# Tuning a minibinder against a phage integrase SAM-like domain

The target is the N-terminal SAM-like domain of a phage integrase from Bacillota. The site is a mostly helical patch with an adjoining loop, and the binder is an 89-residue minibinder. All structures and effects on binding here are computed, not measured.

Target sequence: MAIEILKDFEEYLIKEGKMQKTIISYTGDVKMFLDYLKDKGIAFNGNLNRFYITSYKDHLLKENYTISTINKKINSLNAFNQFLILNGLCHERVLAPNKDKIKIAK

Starting binder: SEEEEDEAELAEEVERLEAGELGPGEEKFLPIARRVKALFPTMTPEQTRAFMDQLVPLAVEVQQDQAALEKMARVHERLARKLHRLEAQ

Modelled complex:
Amino acid sequence: MAIEILKDFEEYLIKEGKMQKTIISYTGDVKMFLDYLKDKGIAFNGNLNRFYITSYKDHLLKENYTISTINKKINSLNAFNQFLILNGLCHERVLAPNKDKIKIAK
Amino acid sequence: SEEEEDEAELAEEVERLEAGELGPGEEKFLPIARRVKALFPTMTPEQTRAFMDQLVPLAVEVQQDQAALEKMARVHERLARKLHRLEAQ
């Protein structure tokens, strides 16, 4: 299921005319997210939830990813959310980039 | 303030849980939500992270129930916001 969804997401990005570098980056970020959910015992069926997002952000912080890298991954997940909605797998926007991106502290 | 907003949201969530019938897995969630609400003003970063970790297996247990998962997500979000404030200092 998740492998087929990820392949469909890649095809979606191609149809949207994204550059190859962006396609590789977005699909790689989404794969990490889906692997995280699988590791936690979540059977991802295409429908996102806020819990998945906040849990994943906490995981990335614990793994010492930079804020810049985490925010890039949030962008990739936002594109994935749009894809899931357009394909009828997810019913609503779960990602809110203004809310989800971590502000850079001075 | 963000702290006051989060406390208000936690109070509302606990109130909603106490007022309604609990679905599967929510019986374990309610005591945790109560403790989160009670300790929120004084919890340390370590306590905050421990509560966030405690919610993960419950979310896994109820993953097929979107309404239950959303309730847990609301509490988890308040904890994540608190942790960020505590660690930004």
């Amino acid at each position: 299921m998740a492998i087929e969804i990820l392949k469909d997401f890649e095809e979606y990005l191609i149809k949207e005319g994204k550059m190859q570098k962006t396609i590789i980056s977005y699909t790689g970020d989404v794969k990490m997210f889906l692997d995280y959910l699988k590791d936690k015992g979540i059977a991802f069926n295409g429908n996102l939830n806020r819990f998945y997002i906040t849990s994943y952000k906490d995981h990335l912080l614990k793994e010492n990813y930079t804020i810049s890298t985490i925010n890039k991954k949030i962008n990739s997940l936002n594109a994935f959310n749009q894809f899931l909605i357009l394909n009828g797998l997810c019913h609503e926007r779960v990602l809110a980039p203004n809310k989800d991106k971590i502000k850079i502290a001075k | 303030s963000e702290e006051e907003e989060d406390e208000a949201e936690l109070a509302e969530e606990v109130e909603r849980l106490e007022a309604g019938e609990l679905g599967p897995g929510e019986e374990k969630f309610l005591p945790i939500a109560r403790r989160v609400k009670a300790l929120f003003p004084t919890m340390t970063p370590e306590q905050t992270r421990a509560f966030m970790d405690q919610l993960v297996p419950l979310a896994v247990e109820v993953q097929q129930d979107q309404a239950a998962l959303e309730k847990m997500a609301r509490v988890h979000e308040r904890l994540a916001r608190k942790l960020h404030r505590l660690e930004a200092q």

Binder helices 3 and 4 meet around target F51, which touches binder L55, V56, A59, L69, A73 and H76. Binder R49, D53 and E77 form salt bridges with target D58, K62 and R50, respectively. Each mutant is built on and compared with the reference, meaning the best design up to that point.

## 1. L55Y/Q63V

With L55Y/Q63V in place, the binder is predicted to hold the target more loosely. Tyrosine still lies against target F51, as leucine did. Binder Q63, in the loop between helices 3 and 4, hydrogen-bonded to the backbone of target G41 and A43, whereas valine only grazes that loop. Its side chain cannot form such bonds, which may explain the drop despite a new one from binder Q66 to the backbone of target L48.

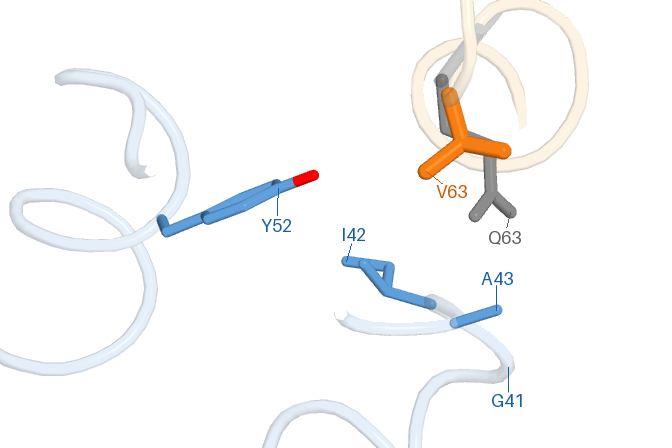
Q63V beside target G41, I42, A43 and Y52, with the old side chain gray, the new one orange and target residues blue. Dashes in these pictures mark polar contacts in a single prediction; only those that persist from model to model count as bonds in the text.

## 2. L69A/H76F

L69A/H76F seems to hurt predicted binding badly. On helix 4, binder L69 covered target N49, F51 and Y52, while alanine scarcely reaches N49. Phenylalanine keeps histidine's neighbors, target F51, T54 and S55, but has no polar atom for the hydrogen bond to T54. Either loss could matter.

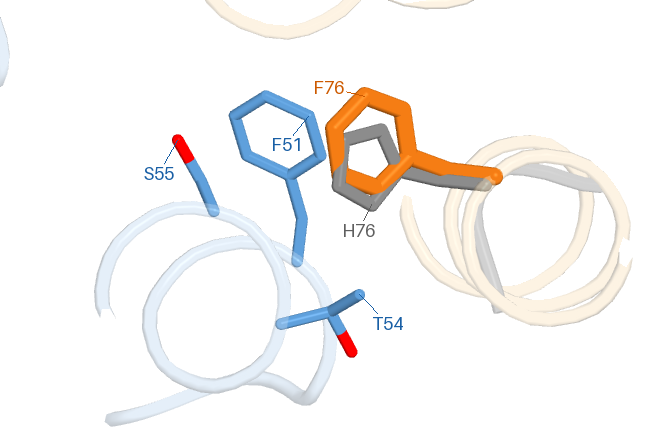
H76F with target F51, T54 and S55.

## 3. A73P/E77R

For A73P/E77R, binding is expected to fall far below the reference. Proline retains alanine's contacts with target R50 and F51, though it generally strains a helix. Reversing the charge at binder position 77 removes the salt bridge to target R50 and the contact with T54, leaving arginine just brushing target K99.

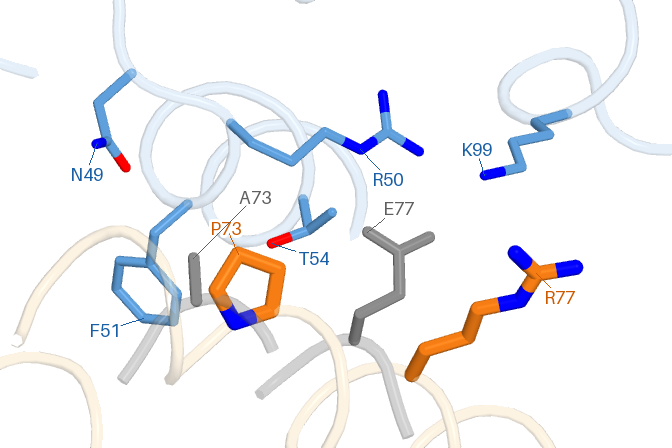
A73P/E77R with target N49, R50, F51, T54 and K99.

## 4. V56I/L69Q

The V56I/L69Q interface is predicted to bind much worse. Binder V56 and L69 both touched target F51; one grows and the other turns polar. The mutant cannot be placed reliably on the target, so its contacts offer no explanation.

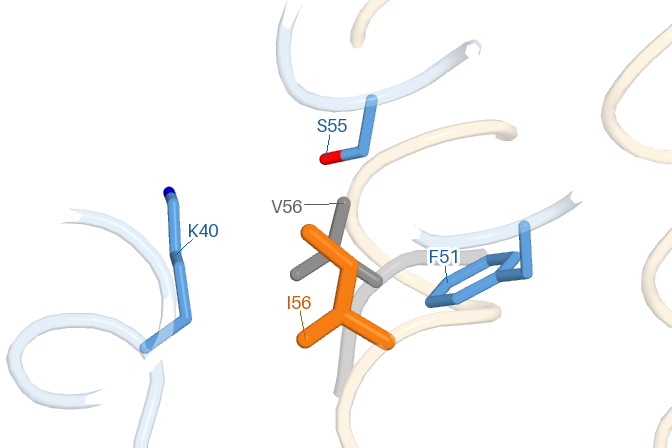
V56I with target K40, F51 and S55.

## 5. L69V/E77H

Carrying L69V/E77H, the binder is modelled as gripping far more weakly, and its position becomes uncertain. Valine has less reach than the leucine that spanned target N49, F51 and Y52. Histidine lacks the negative charge that paired with target R50. Both are plausible costs.

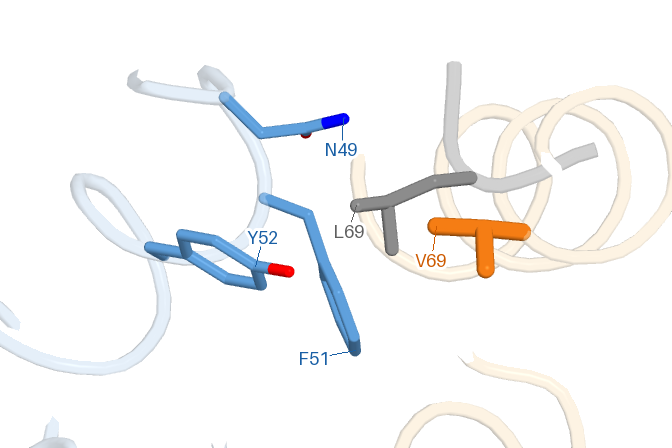
L69V with target N49, F51 and Y52.

## 6. L55W/H76R

L55W/H76R looks very damaging to predicted binding. Both replacements put larger side chains beside target F51, and arginine brings a positive charge where histidine hydrogen-bonded to target T54. Crowding is possible, but no dependable arrangement emerges to confirm it.

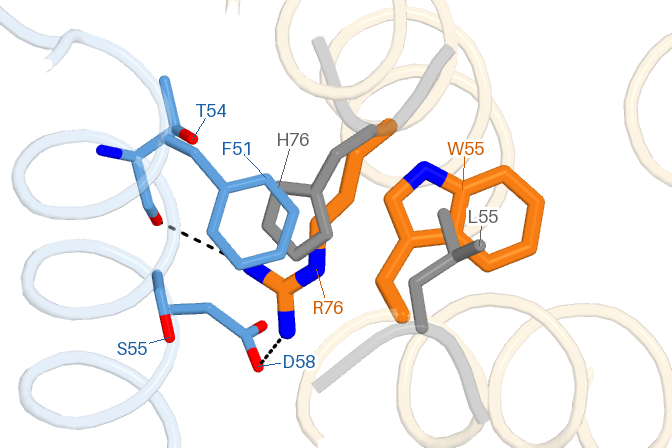
L55W/H76R with target F51, T54, S55 and D58.

## 7. M52H/E70L

With M52H/E70L, expected binding drops sharply relative to the reference. Histidine on helix 3 rests against target D58, as methionine did. Leucine on helix 4 removes a like-charge pairing with target E92, but makes only glancing contact with it and N49. Binder L69 also leaves target F51 and Y52. These changes don't clearly account for so large a drop.

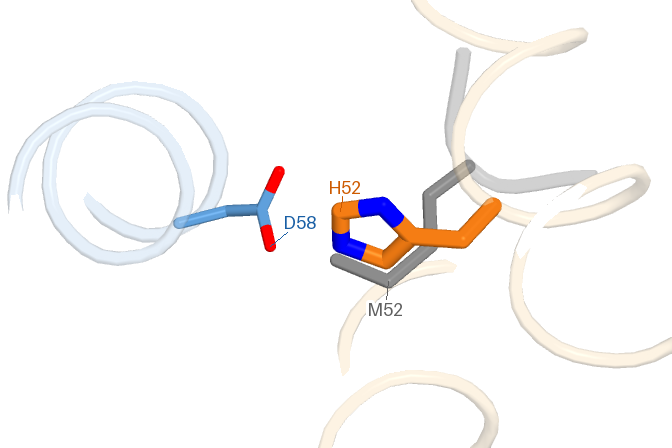
M52H with target D58.

## 8. R16E/A19G

For R16E/A19G, the interface is predicted to bind better, and this mutant becomes the reference. Both positions are on binder helix 1, and neither keeps up contact with the target before or after.

The contacts don't explain the gain: binder V56 and L69 actually lose target F51, and L69 loses Y52 too. An indirect effect through the binder's fold or overall charge is conceivable.

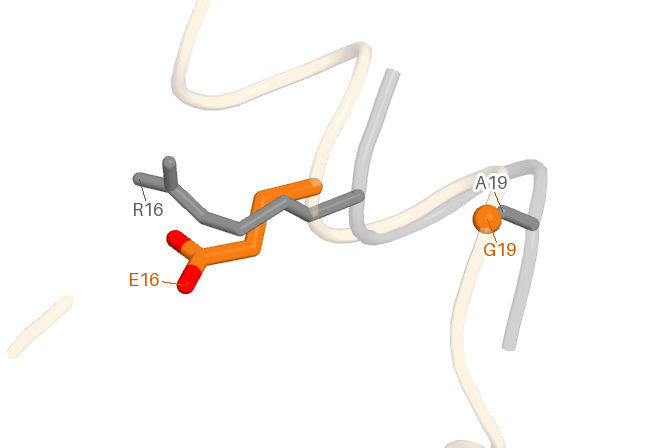
R16E/A19G, with no target residue near enough to draw.

## 9. L55I/V60I

Adding L55I/V60I is predicted to loosen binding greatly, leaving no trustworthy placement. On helix 3, binder L55 touched target F51, and V60 sat against target K40 and G41. Both stay hydrophobic, but one branches closer to the backbone and the other gains a carbon, so shape may be the issue.

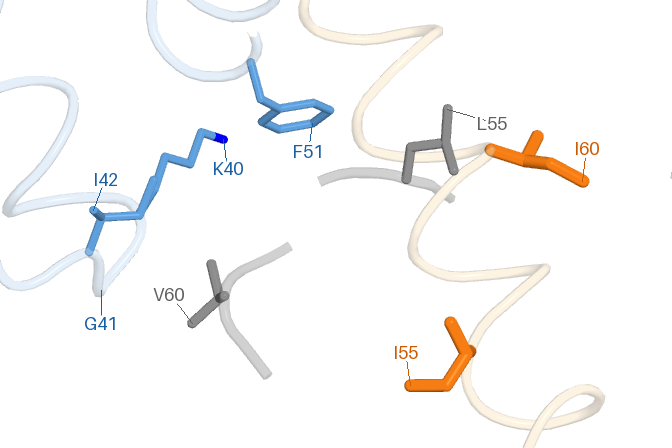
L55I/V60I, overlaid on the earlier design's pose, with target K40, G41, I42 and F51.

## 10. D53E/A73I

D53E/A73I appears to set predicted binding far back. Glutamate keeps the charge that paired binder D53 with target K62, but lengthens the side chain. Isoleucine adds bulk where alanine fitted against target R50 and F51. I would suspect that bulk, although the complex is too uncertain to tell.

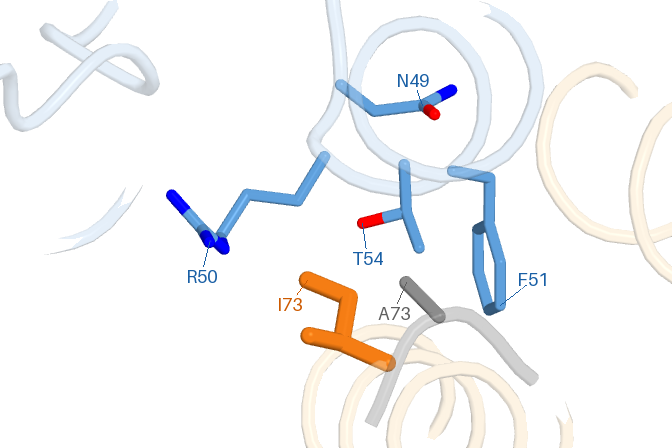
A73I with target N49, R50, F51 and T54.

## 11. Q63A/L69F

Binding of Q63A/L69F is expected to be much weaker than that of the reference, and the binder finds no convincing position. Alanine cannot supply glutamine's hydrogen bonds to the backbone of target G41 and A43. Phenylalanine puts a rigid ring where leucine touched target N49, so staying hydrophobic there does not rescue this pair.

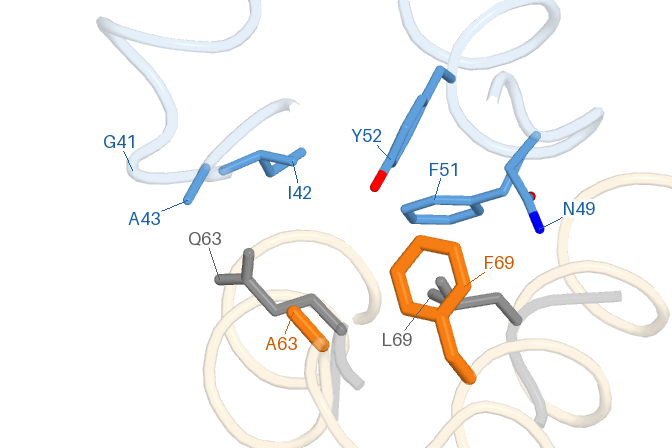
Q63A/L69F with target G41, I42, A43, N49, F51 and Y52.

## 12. L69E/E70Y

The L69E/E70Y interface fares far worse in the prediction. Binder position 69, next to target N49, acquires a charge, while position 70 trades its charge near target E92 for a large ring. With the docking unresolved, any benefit from easing that repulsion is invisible.

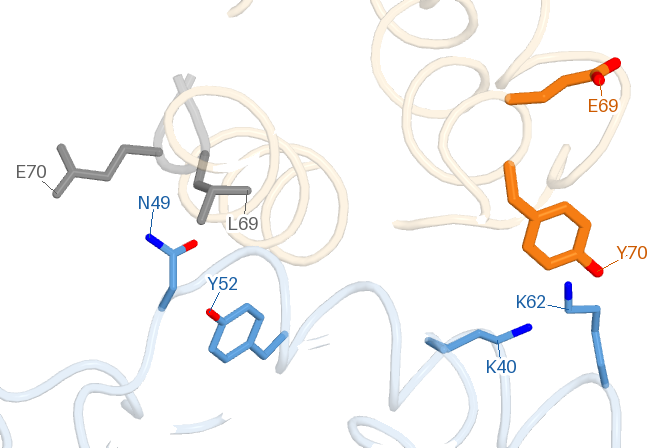
L69E/E70Y, overlaid on the earlier design's pose, with target K40, N49, Y52 and K62.

## 13. L55Y/Q66H

Given L55Y/Q66H, the binder is predicted to attach much less tightly, with no well-defined orientation. In the reference, binder Q66 on helix 4 hydrogen-bonds to target N49, and a less flexible histidine may not manage that. Tyrosine beside target F51 also featured in mutant 1, so it remains a suspect.

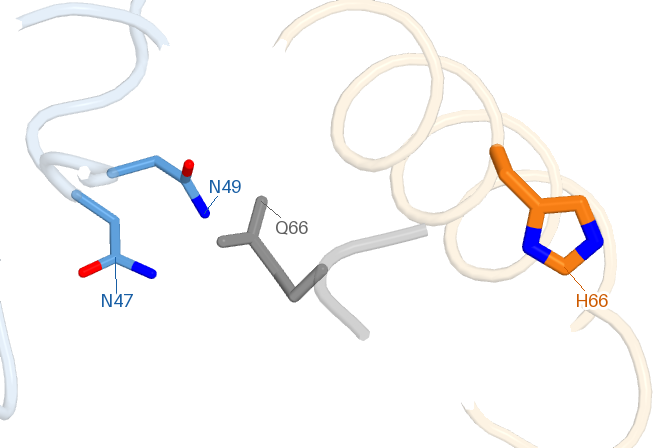
Q66H, overlaid on the earlier design's pose, with target N47 and N49.

## 14. L10D/E70D

L10D/E70D seems to help predicted binding, and joins R16E/A19G in the reference. Binder position 10, on helix 1, has no lasting target contact as either residue.

At binder position 70, glutamate sat near the like-charged target E92. The shorter aspartate instead hydrogen-bonds to target N49, whose amide is a good partner for a carboxylate. Trading a repulsion for a bond is a reasonable explanation, though L10D may contribute as well.

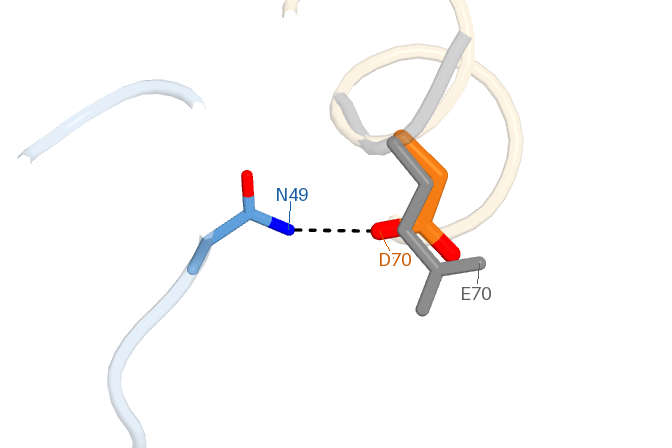
E70D with target N49.

## 15. A59P/E77D

For A59P/E77D, binding is expected to decrease steeply from the new reference. Proline in helix 3 gives up alanine's contact with target F51. Aspartate keeps the charge at binder position 77, but only skims target R50 and T54, and the salt bridge is gone. The site probably needs glutamate's length as well as its charge. New contacts from binder V56 and L58 to target F51 don't compensate.

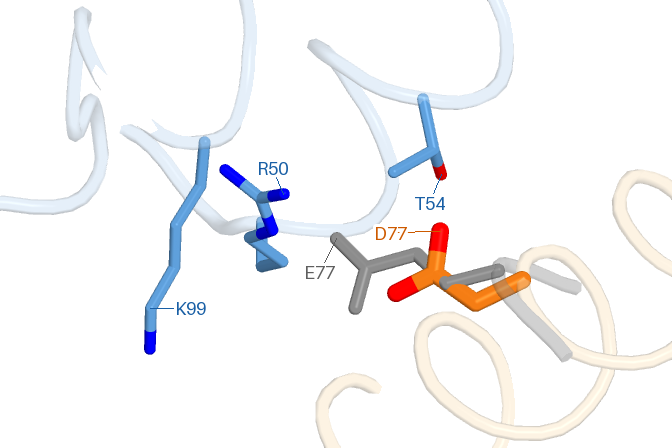
E77D with target R50, T54 and K99.

## 16. A59L/H76S

The A59L/H76S interface is computed to bind far worse. Leucine extends alanine's contact with target F51 to I42 and Y52. Serine keeps the hydrogen bond to target T54 and still touches F51, but loses histidine's packing against T54. The ring may matter as well as the bond, or leucine may wedge the surfaces apart.

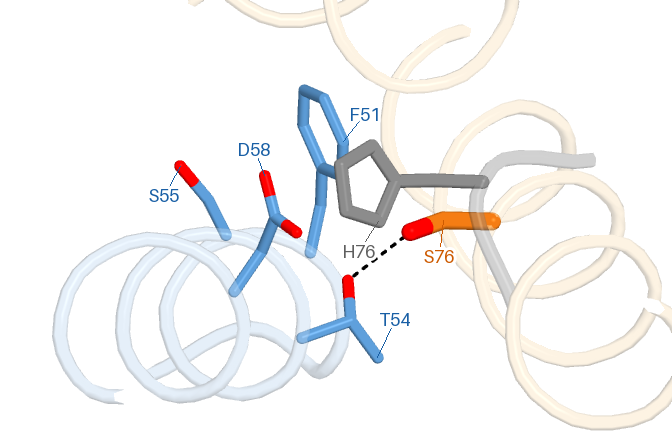
H76S with target F51, T54, S55 and D58.

## 17. V60E/E77R

Once V60E/E77R goes in, predicted binding is far looser and the binder's placement is unreliable. Glutamate substitutes a charge for valine's nonpolar contact with target K40 and G41. As in mutant 3, arginine puts a positive charge where glutamate paired with target R50, which is likely unfavorable.

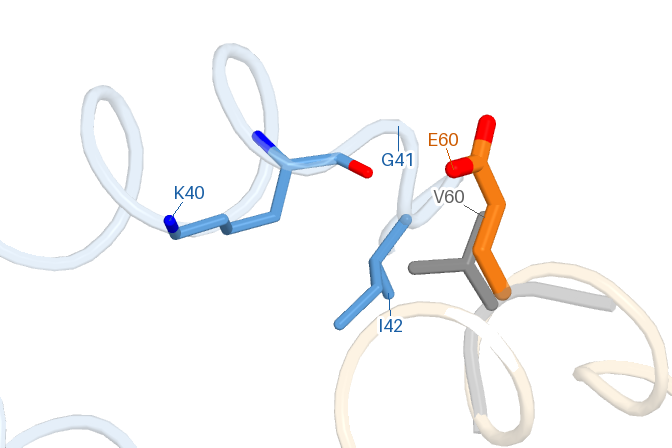
V60E, overlaid on the earlier design's pose, with target K40, G41 and I42.

## 18. A59V/V60L

A59V/V60L seems to cost a great deal of predicted binding. Valine at binder position 59 reaches target I42 as well as F51, while leucine at 60 keeps target G41 but loses K40. Binder Q63 loses its hydrogen bond to the G41 backbone, suggesting that the extra bulk shifts the binder against this loop. A new salt bridge from binder E77 to target K99 is not enough to offset this.

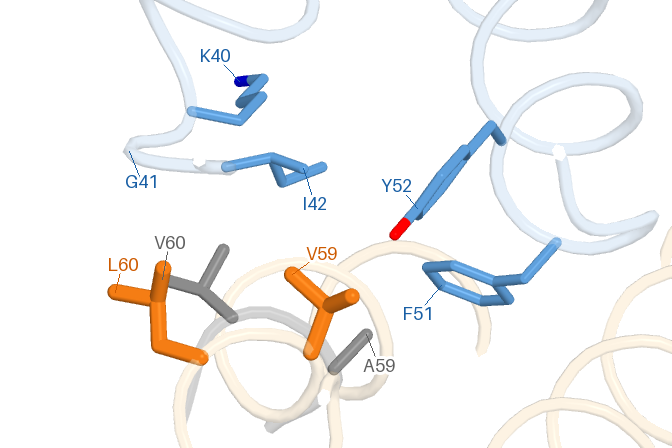
A59V/V60L with target K40, G41, I42, F51 and Y52.

## 19. A73K/H76F

With A73K/H76F, binding is expected to end up far below the reference. Lysine places a long, positive side chain where alanine met target R50 and F51, and phenylalanine again cannot hydrogen-bond to target T54. No credible complex is obtained, so both explanations remain inferences.

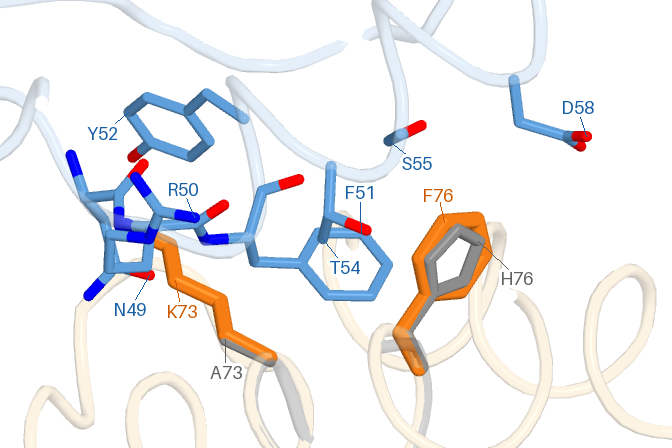
A73K/H76F, overlaid on the earlier design's pose, with target N49, R50, F51, Y52, T54, S55 and D58.

## What this target wants from a binder

The best design is mutant 14, which carries L10D/R16E/A19G/E70D. It is predicted to bind far better than the starting binder, and its interface is modelled with confidence.

Final binder: SEEEEDEAEDAEEVEELEGGELGPGEEKFLPIARRVKALFPTMTPEQTRAFMDQLVPLAVEVQQDQAALDKMARVHERLARKLHRLEAQ

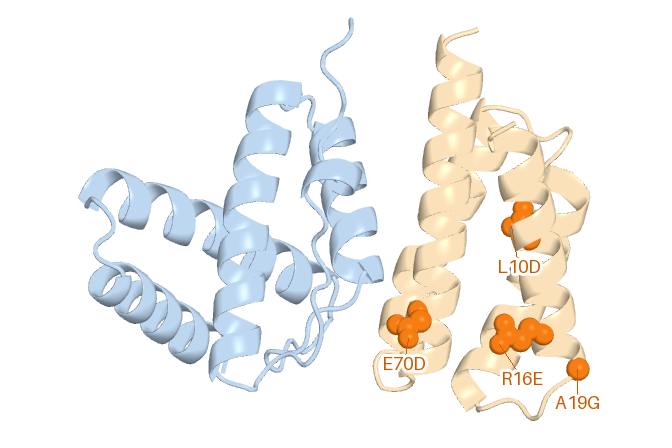
The final complex, with the target pale blue, the binder pale orange and side chains that differ from the start as orange spheres.

Every replacement came in a pair, so preferences at single positions are inferred. The predictions favor a close fit around target F51, made by binder L55, A59, M72, A73 and H76. Keep leucine at 55 and alanine at 59 and 73: larger residues at the two alanines went with steep losses even when they added contacts. Beside this core, they favor binder V56 and V60 near target K40, and L69 against target N49. Every mutant that changed L69 did far worse, whether the new side chain was smaller, aromatic or polar.

Around the edge, the predictions favor polar groups with the right reach. Binder Q63 bonds to the backbone of target G41 and A43, H76 both bonds to and lies against target T54, and a short acid at 70 meets target N49. The longer binder E77 pairs with target R50. Binder R49 and D53 pair with target D58 and K62, although R49 was never varied.

On this evidence, avoid extra bulk around target F51, proline in the contact helices, and shortening or reversing the acid facing target R50. Helix 1 is worth exploring, since both predicted gains included replacements there, away from the interface.